User: Here is a nanobody designed against the E3 ubiquitin-protein ligase BRE1A.

Target: GPLGSDEILMEEIKDYKARLTCPCCNMRKKDAVLTKCFHVFCFECVKTRYDTRQRKCPKCNAAFGANDFHRIYIG

Starting design: EVQLVESGGGQVETGGSLRLSCQASGSLSSFNVDAWFRQRPGKEREFVATIRNRDGLATYGSSVKGRFTISRDNAKSTVYLQMNSLKPEDTAVYYCYAKMKNTESWGQGTQVTVSS

The two are predicted to dock like this:
């Protein structure tokens, strides 16, 4: 049957937390944007990919260079 | 072809507020992302804010954290940038940007000047 009201609230909290969490590492908050594609990850995952020359967006494979990722805050 | 027209720029004193508008010639529902960029004197164009169509996720550059808010009004086909607590460092030409699946559009830019 349908979820109860407490279960629905817990799913909404889980979904909200997933929206803010880096989909690459599943641990750190989203705080970097790739400005070629506007996908968002944690800064560490983007920086590590840049430093190890794996310079493609983890989500869409768009290439990015040194000036194509920036720290951000989610509003 | 989608056209974007910015308005709302001007001169304001430090600590003041301005609201920029970006009117699109077509429906905002066709855009994947709307964004604002700016170009300060002598600097390269820099990211200011984005709003993602799919889920409304708004993101902001570190230099504008807590002071700027991006929003959309689909009925008016307009994207806004509310700029509060303005500083002289915010002086720049501000550009509206829209990204679709395979194309992008830029506005002509609007000047914002923040005086001390």
């Amino acid at each position: 049957g349908p979820l109860g009201s407490d279960e629905i609230l817990m799913e909404e909290i889980k979904d909200y937390k997933a929206r803010l969490t880096c989909p690459c590492c599943n641990m750190r908050k989203k705080d970097a944007v790739l400005t070629k594609c506007f996908h968002v990850f944690c800064f560490e995952c983007v920086k590590t990919r840049y430093d190890t020359r794996q310079r493609k967006c983890p989500k869409c494979n768009a290439a990015f260079g040194a000036n194509d990722f920036h720290r951000i805050y989610i509003g | 072809e989608v056209q974007l027209v910015e308005s709302g720029g001007g001169q304001v004193e430090t600590g003041g507020s301005l609201r920029l508008s970006c009117q699109a010639s077509g429906s905002l529902s066709s855009f994947n992302v709307d964004a604002w960029f700016r170009q300060r004197p002598g600097k390269e164009r820099e990211f200011v804010a984005t709003i993602r169509n799919r889920d409304g996720l708004a993101t902001y550059g570190s230099s504008v954290k807590g002071r700027f808010t991006i929003s959309r009004d689909n009925a008016k086909s307009t994207v806004y940038l509310q700029m509060n607590s303005l500083k002289p460092e915010d002086t720049a030409v501000y550009y509206c940007y829209a990204k679709m699946k395979n194309t992008e559009s830029w506005g002509q830019g609007t000047q914002v000047t923040v005086s001390s």

How does it sit?

Model: All structures and binding effects here are computed, not measured. Numbering runs sequentially along each chain. The binder's Val33 (CDR1), Phe37 (framework), Thr50 (CDR2), Tyr97 and Lys99 (CDR3) surround the target's Phe38. Framework Phe47 lies against the target's Val33, Thr35 and Ile72.

Along the target's last residues, the binder's Leu57 meets Ile74, Thr59 meets Ile72 and Lys65 meets Tyr73, while Ala58 and Tyr60 form backbone hydrogen bonds with Gly75 and Tyr73 respectively. The binder's Arg52 sits near a like charge, the target's Lys30.

User: The binder's Lys99 rests on the target's Phe38. Does predicted binding get better or worse with Lys99→Leu?

Model: Worse, most likely. The design finds no reliable placement. Branched leucine may fit beside the ring less easily than lysine's flexible chain.

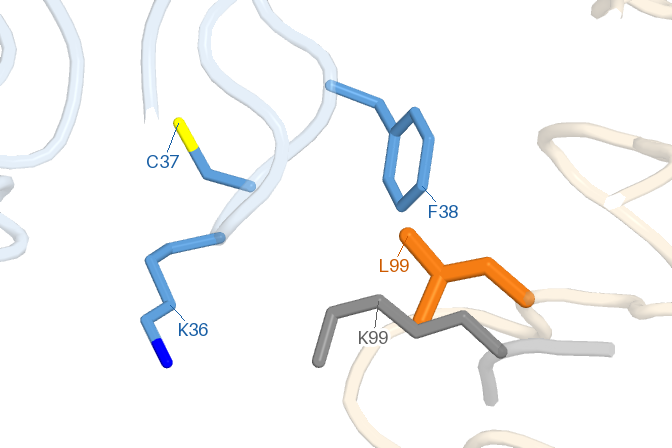
Lys99→Leu near the target's Lys36, Cys37 and Phe38, with the old side chain gray, the new one orange and the target blue. Only one of the repeated predictions is pictured each time, with dashes for its possible hydrogen bonds; the text goes by what most predictions agree on, which may be fewer bonds.

User: Does Lys99→Ser, at that same Phe38 contact, improve predicted binding over the running best?

Model: No, predicted binding declines, and the pose is uncertain. Serine may be too short to replace lysine's contact in this setting.

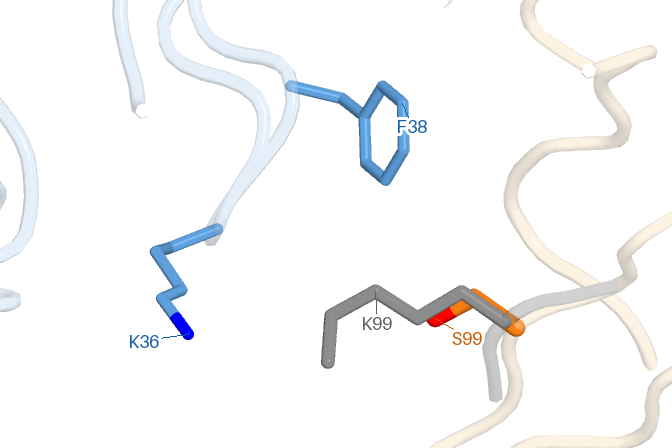
Lys99→Ser overlaid on the earlier pose, with the target's Lys36 and Phe38.

User: The binder's Ala35 grazes the target's Phe38, and Thr50 lies against it. Do Ala35→Trp and Thr50→Trp together give better affinity?

Model: No, poorer predicted affinity, with no dependable pose. Two large indole rings probably crowd the space around Phe38, though either could be responsible.

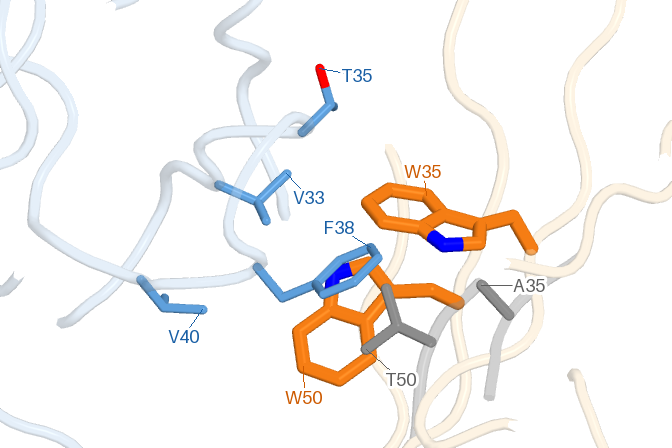
Ala35→Trp and Thr50→Trp with the target's Val33, Thr35, Phe38 and Val40.

User: True or false: Lys99→Glu, reversing the charge that borders the target's Phe38, would favor binding.

Model: False; it is predicted to disfavor binding, and the complex is poorly defined. A carboxylate may suit the aromatic ring badly, but neutral replacements also lose, so charge cannot be the whole explanation.

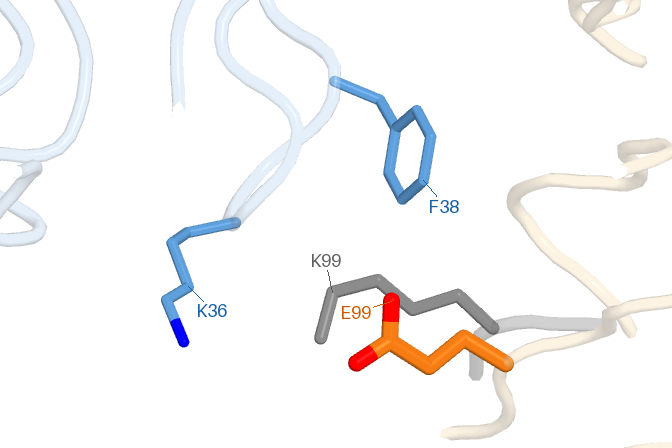
Lys99→Glu overlaid on the earlier pose, with the target's Lys36 and Phe38.

User: The binder's Ala58 bonds through its backbone to the target's Gly75. Tag Ala58→Trp as better, worse or a tie.

Model: A predicted tie, so Ala58 stays. The backbone bond persists, and the binder's Arg52 gains a hydrogen bond to the backbone of the target's Phe38. The indole adds no contact, suggesting that it points away.

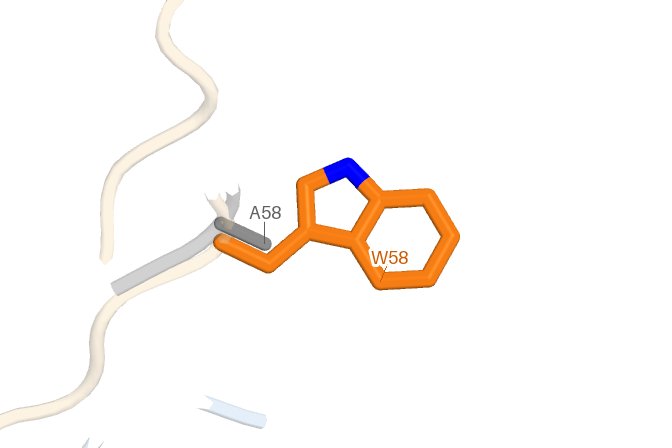
Ala58→Trp, with no target residue close enough to draw.

User: The binder's Leu57 touches the target's Ile74, and Tyr97 touches Phe38. Is binding better or worse with Leu57→Val and Tyr97→Ile?

Model: Worse, the prediction says, and no convincing pose emerges. Both side chains shrink, so packing may thin at either patch.

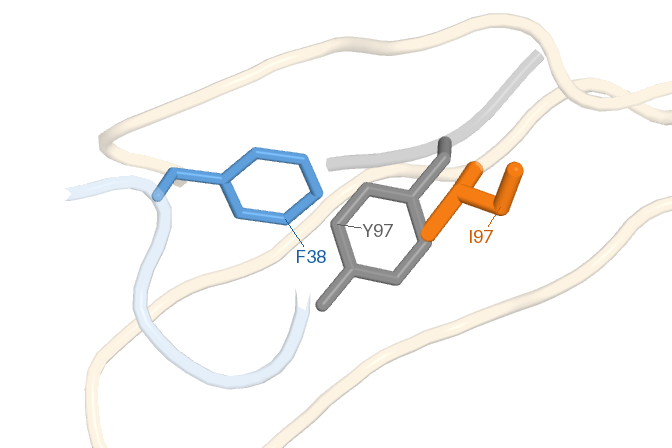
Tyr97→Ile beside the target's Phe38.

User: Asn102, in the binder's CDR3, has no lasting target contact. Does Asn102→Asp improve binding?

Model: No, predicted binding is on a par, and the change is not kept. Aspartate makes no steady contact either, so its charge probably has little to act on.

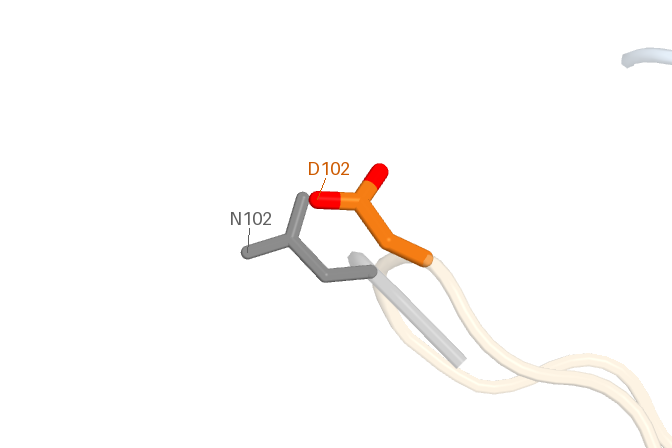
Asn102→Asp, with no target residue within drawing range.

User: Ala58→Phe alters the binder residue bonded to the target's Gly75, and Lys99→Asp the one against Phe38. Does the pair give better affinity?

Model: No, poorer computed affinity, without a settled pose. Position 58 tolerates tryptophan while Lys99 has been sensitive, so I suspect the aspartate, though it is not tested alone.

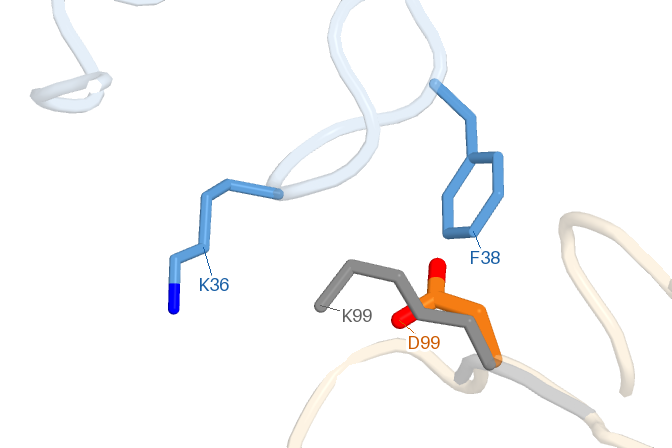
Lys99→Asp overlaid on the earlier pose, with the target's Lys36 and Phe38.

User: The binder's Val33 presses on the target's Phe38, and Ala35 just brushes it. True or false: Val33→Asp with Ala35→Tyr would favor binding.

Model: False; the pair is expected to disfavor binding, and its placement is unreliable. Burying a charge beside Phe38 could be costly, as could fitting tyrosine into alanine's space.

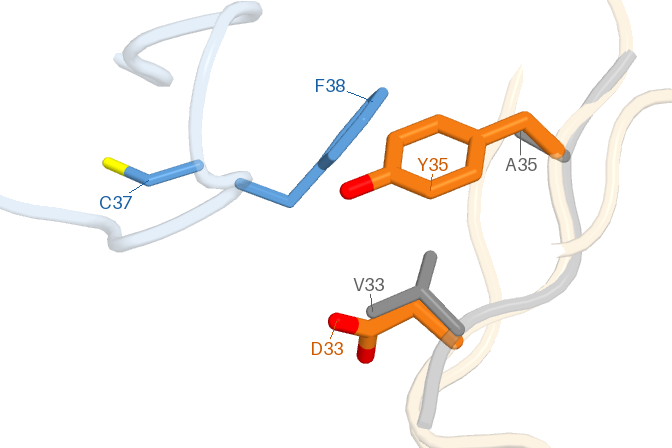
Val33→Asp and Ala35→Tyr overlaid on the earlier pose, with the target's Cys37 and Phe38.

User: The binder's Leu57 lies on the target's Ile74, and Thr59 on Ile72. How would you tag Leu57→Phe with Thr59→Met?

Model: Better, by prediction, and this becomes the running best. Phe57 keeps the Ile74 contact, Met59 reaches the target's Val40 as well as Ile72, and the binder's Ala35 now rests on Phe38. Larger nonpolar side chains plausibly cover this hydrophobic strand surface more fully, though the credit belongs to the pair.

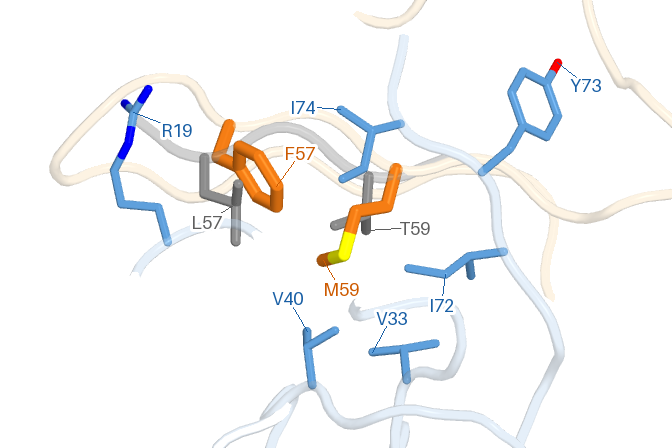
Leu57→Phe and Thr59→Met with the target's Val33, Val40, Ile72 and Ile74.

User: The binder's Thr50 contacts the target's Phe38. Does binding get better or worse with Thr50→His?

Model: Worse, most likely, so Thr50 stays. Histidine still touches Phe38, and the contacts do not explain the decline.

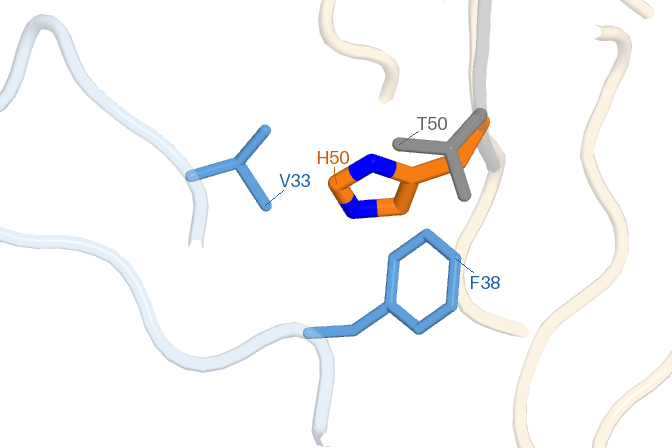
Thr50→His with the target's Val33 and Phe38.

User: The binder's Val33 and Lys99 both flank the target's Phe38. Do Val33→Phe and Lys99→Tyr improve on the running best?

Model: No, modelled binding declines, and the pose is doubtful. Aromatic rings can stack, but two more may not fit around an already enclosed Phe38.

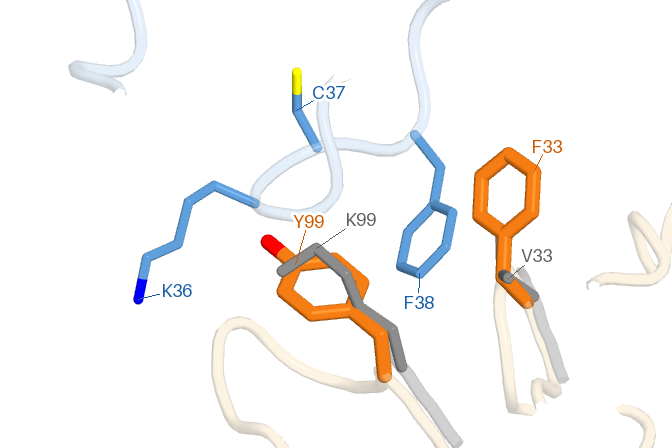
Val33→Phe and Lys99→Tyr with the target's Lys36, Cys37 and Phe38.

User: Does Ala58→Asn, at the backbone bond to the target's Gly75, give better affinity?

Model: Yes, better predicted affinity, and it joins Phe57 and Met59 in the running best. The bond remains, and neighboring Met59 now also touches the target's Val33. Asparagine adds no contact itself, so it may act by subtly repositioning this stretch of CDR2.

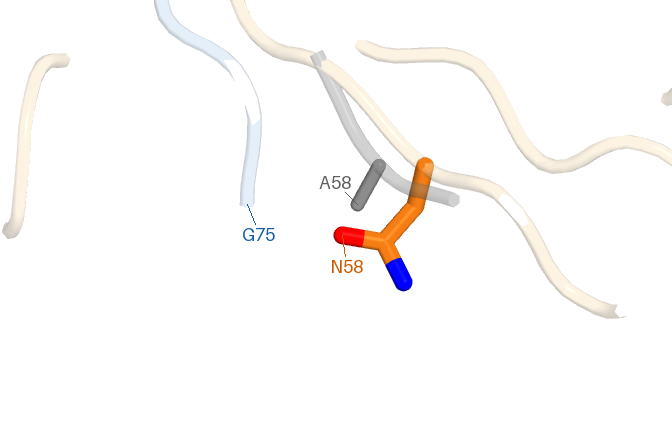
Ala58→Asn beside the target's Gly75.

User: The binder's Tyr97 and Lys99 both lean on the target's Phe38. True or false: Tyr97→Glu with Lys99→Asn would favor binding.

Model: False; predicted binding is far worse, with no trustworthy pose. Replacing an aromatic ring and a long carbon chain with shorter polar groups probably strips much of the cover from Phe38.

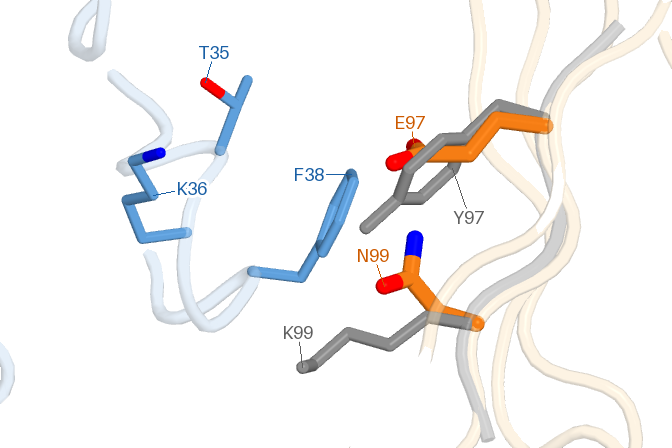
Tyr97→Glu and Lys99→Asn overlaid on the earlier pose, with the target's Thr35, Lys36 and Phe38.

User: With Asn58 in place, the binder's Thr50 still meets the target's Phe38. What tag does Thr50→His get now?

Model: Worse again in the prediction. His50 touches Phe38, the binder's Phe47 now does too, and its Ser62 reaches the target's Arg71. The extra contacts leave the loss unexplained, and show that touching more need not help.

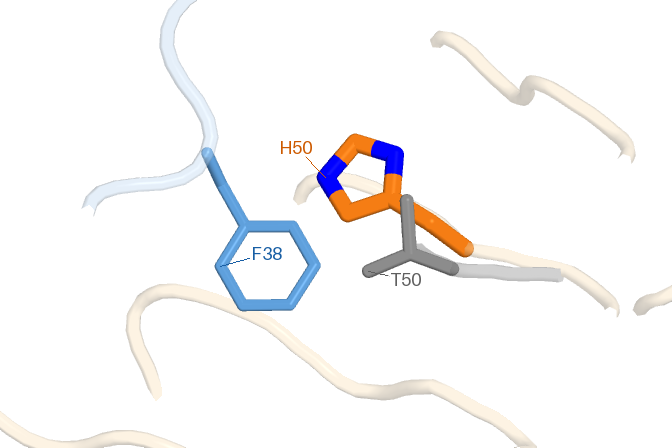
Thr50→His beside the target's Phe38.

User: The binder's Met59 spans the target's Val33, Val40 and Ile72, while Lys99 borders Phe38. Is binding better or worse with Met59→Ile and Lys99→Asp?

Model: Far worse, most likely, and the binder has no clear placement. Isoleucine may lack methionine's reach while aspartate puts a charge near Phe38, possibly weakening both patches at once.

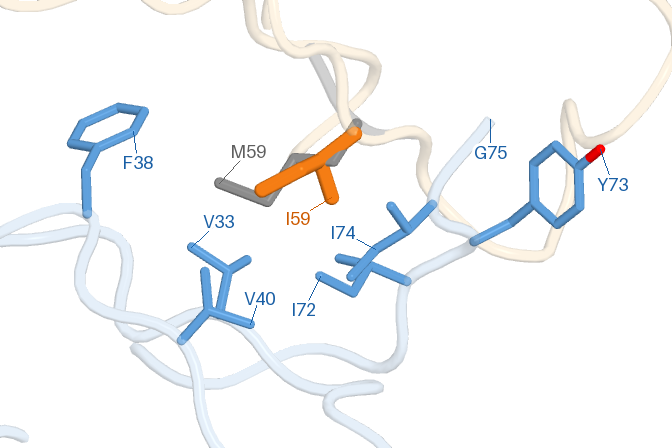
Met59→Ile with the target's Val33, Val40, Ile72 and Ile74.

User: The binder's Phe57 covers the target's Ile74, and Lys99 touches Phe38. Do Phe57→Leu and Lys99→Thr improve binding?

Model: No, predicted binding is on a par, so neither is kept. Leu57 still meets Ile74, but Thr99 has no lasting contact. The binder's Phe47 gains a contact with Phe38, and Arg52 hydrogen bonds to that residue's backbone. These may compensate, and Lys99's contact appears dispensable in this design.

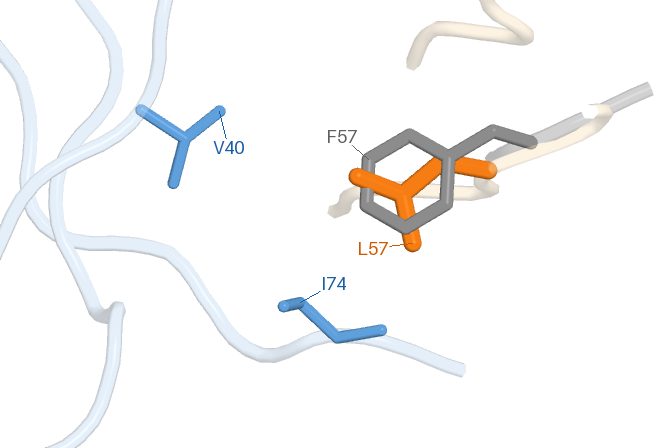
Phe57→Leu with the target's Val40 and Ile74.

User: Asp34, in the binder's CDR1, makes no steady target contact, while Thr50 touches Phe38. Do Asp34→Leu and Thr50→His give better affinity than the running best has?

Model: Yes, better computed affinity, and both are carried forward. His50 and Phe47 contact Phe38, Lys99 lets go of it, and Leu34 stays off the target. Histidine alone loses in this same background, so Asp34→Leu makes the difference, perhaps by reshaping CDR1 or removing a nearby charge. Whether leucine would help without histidine is unknown.

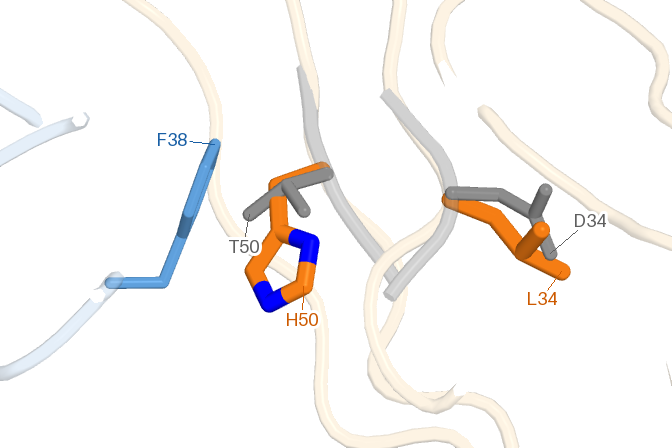
Asp34→Leu and Thr50→His with the target's Phe38.

User: The binder's Val33 sits against the target's Phe38, and Arg54 in CDR2 has no stable contact. True or false: Val33→Asn with Arg54→Ser would favor binding.

Model: False; predicted binding is about the same, and neither is adopted. Asn33 keeps the Phe38 contact, and Ser54 stays clear. A modest, neutral side chain seems acceptable at position 33, at least in this pairing.

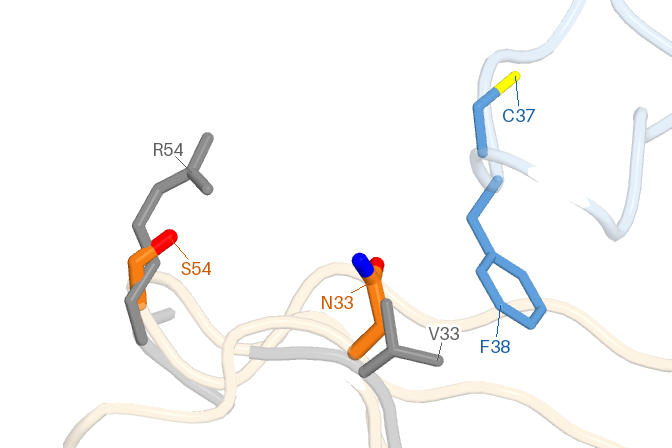
Val33→Asn and Arg54→Ser with the target's Cys37 and Phe38.

User: Which design is best overall?

Model: The one combining Asp34→Leu, Thr50→His, Leu57→Phe, Ala58→Asn and Thr59→Met. Its predicted binding is far better than the starting design's, though the modelled interface is only moderately certain.

Final design: EVQLVESGGGQVETGGSLRLSCQASGSLSSFNVLAWFRQRPGKEREFVAHIRNRDGFNMYGSSVKGRFTISRDNAKSTVYLQMNSLKPEDTAVYYCYAKMKNTESWGQGTQVTVSS

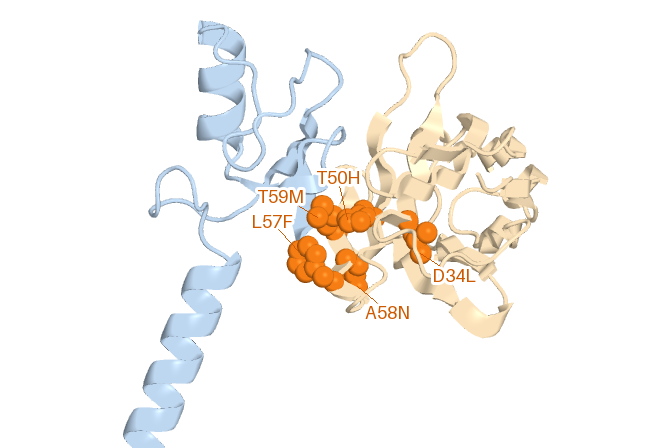
The whole final complex, with the target pale blue, the binder pale orange and the changed side chains as orange spheres.

User: What does this target want from a binder?

Model: The predictions favor a close, largely nonpolar enclosure for the target's Phe38: the binder's aromatic Phe37, Phe47 and Tyr97, compact residues at 33 and 35, and His50 when Leu34 accompanies it.

They also favor hydrophobic cover on the neighboring strands, with a long, flexible Met59 across the target's Val33, Val40 and Ile72, and phenylalanine or perhaps leucine at 57 over Ile74. Backbone hydrogen bonds from the binder's Asn58, Tyr60 and Ser62 line up the target's Gly75, Tyr73 and Arg71 respectively.

They disfavor designs that crowd Phe38 with pairs of new aromatic rings, replace Tyr97, or put acidic residues at 33, 97 or 99, although most of that evidence comes from paired changes. Lysine remains the safest choice at 99, even though its contact with Phe38 is absent from the final model.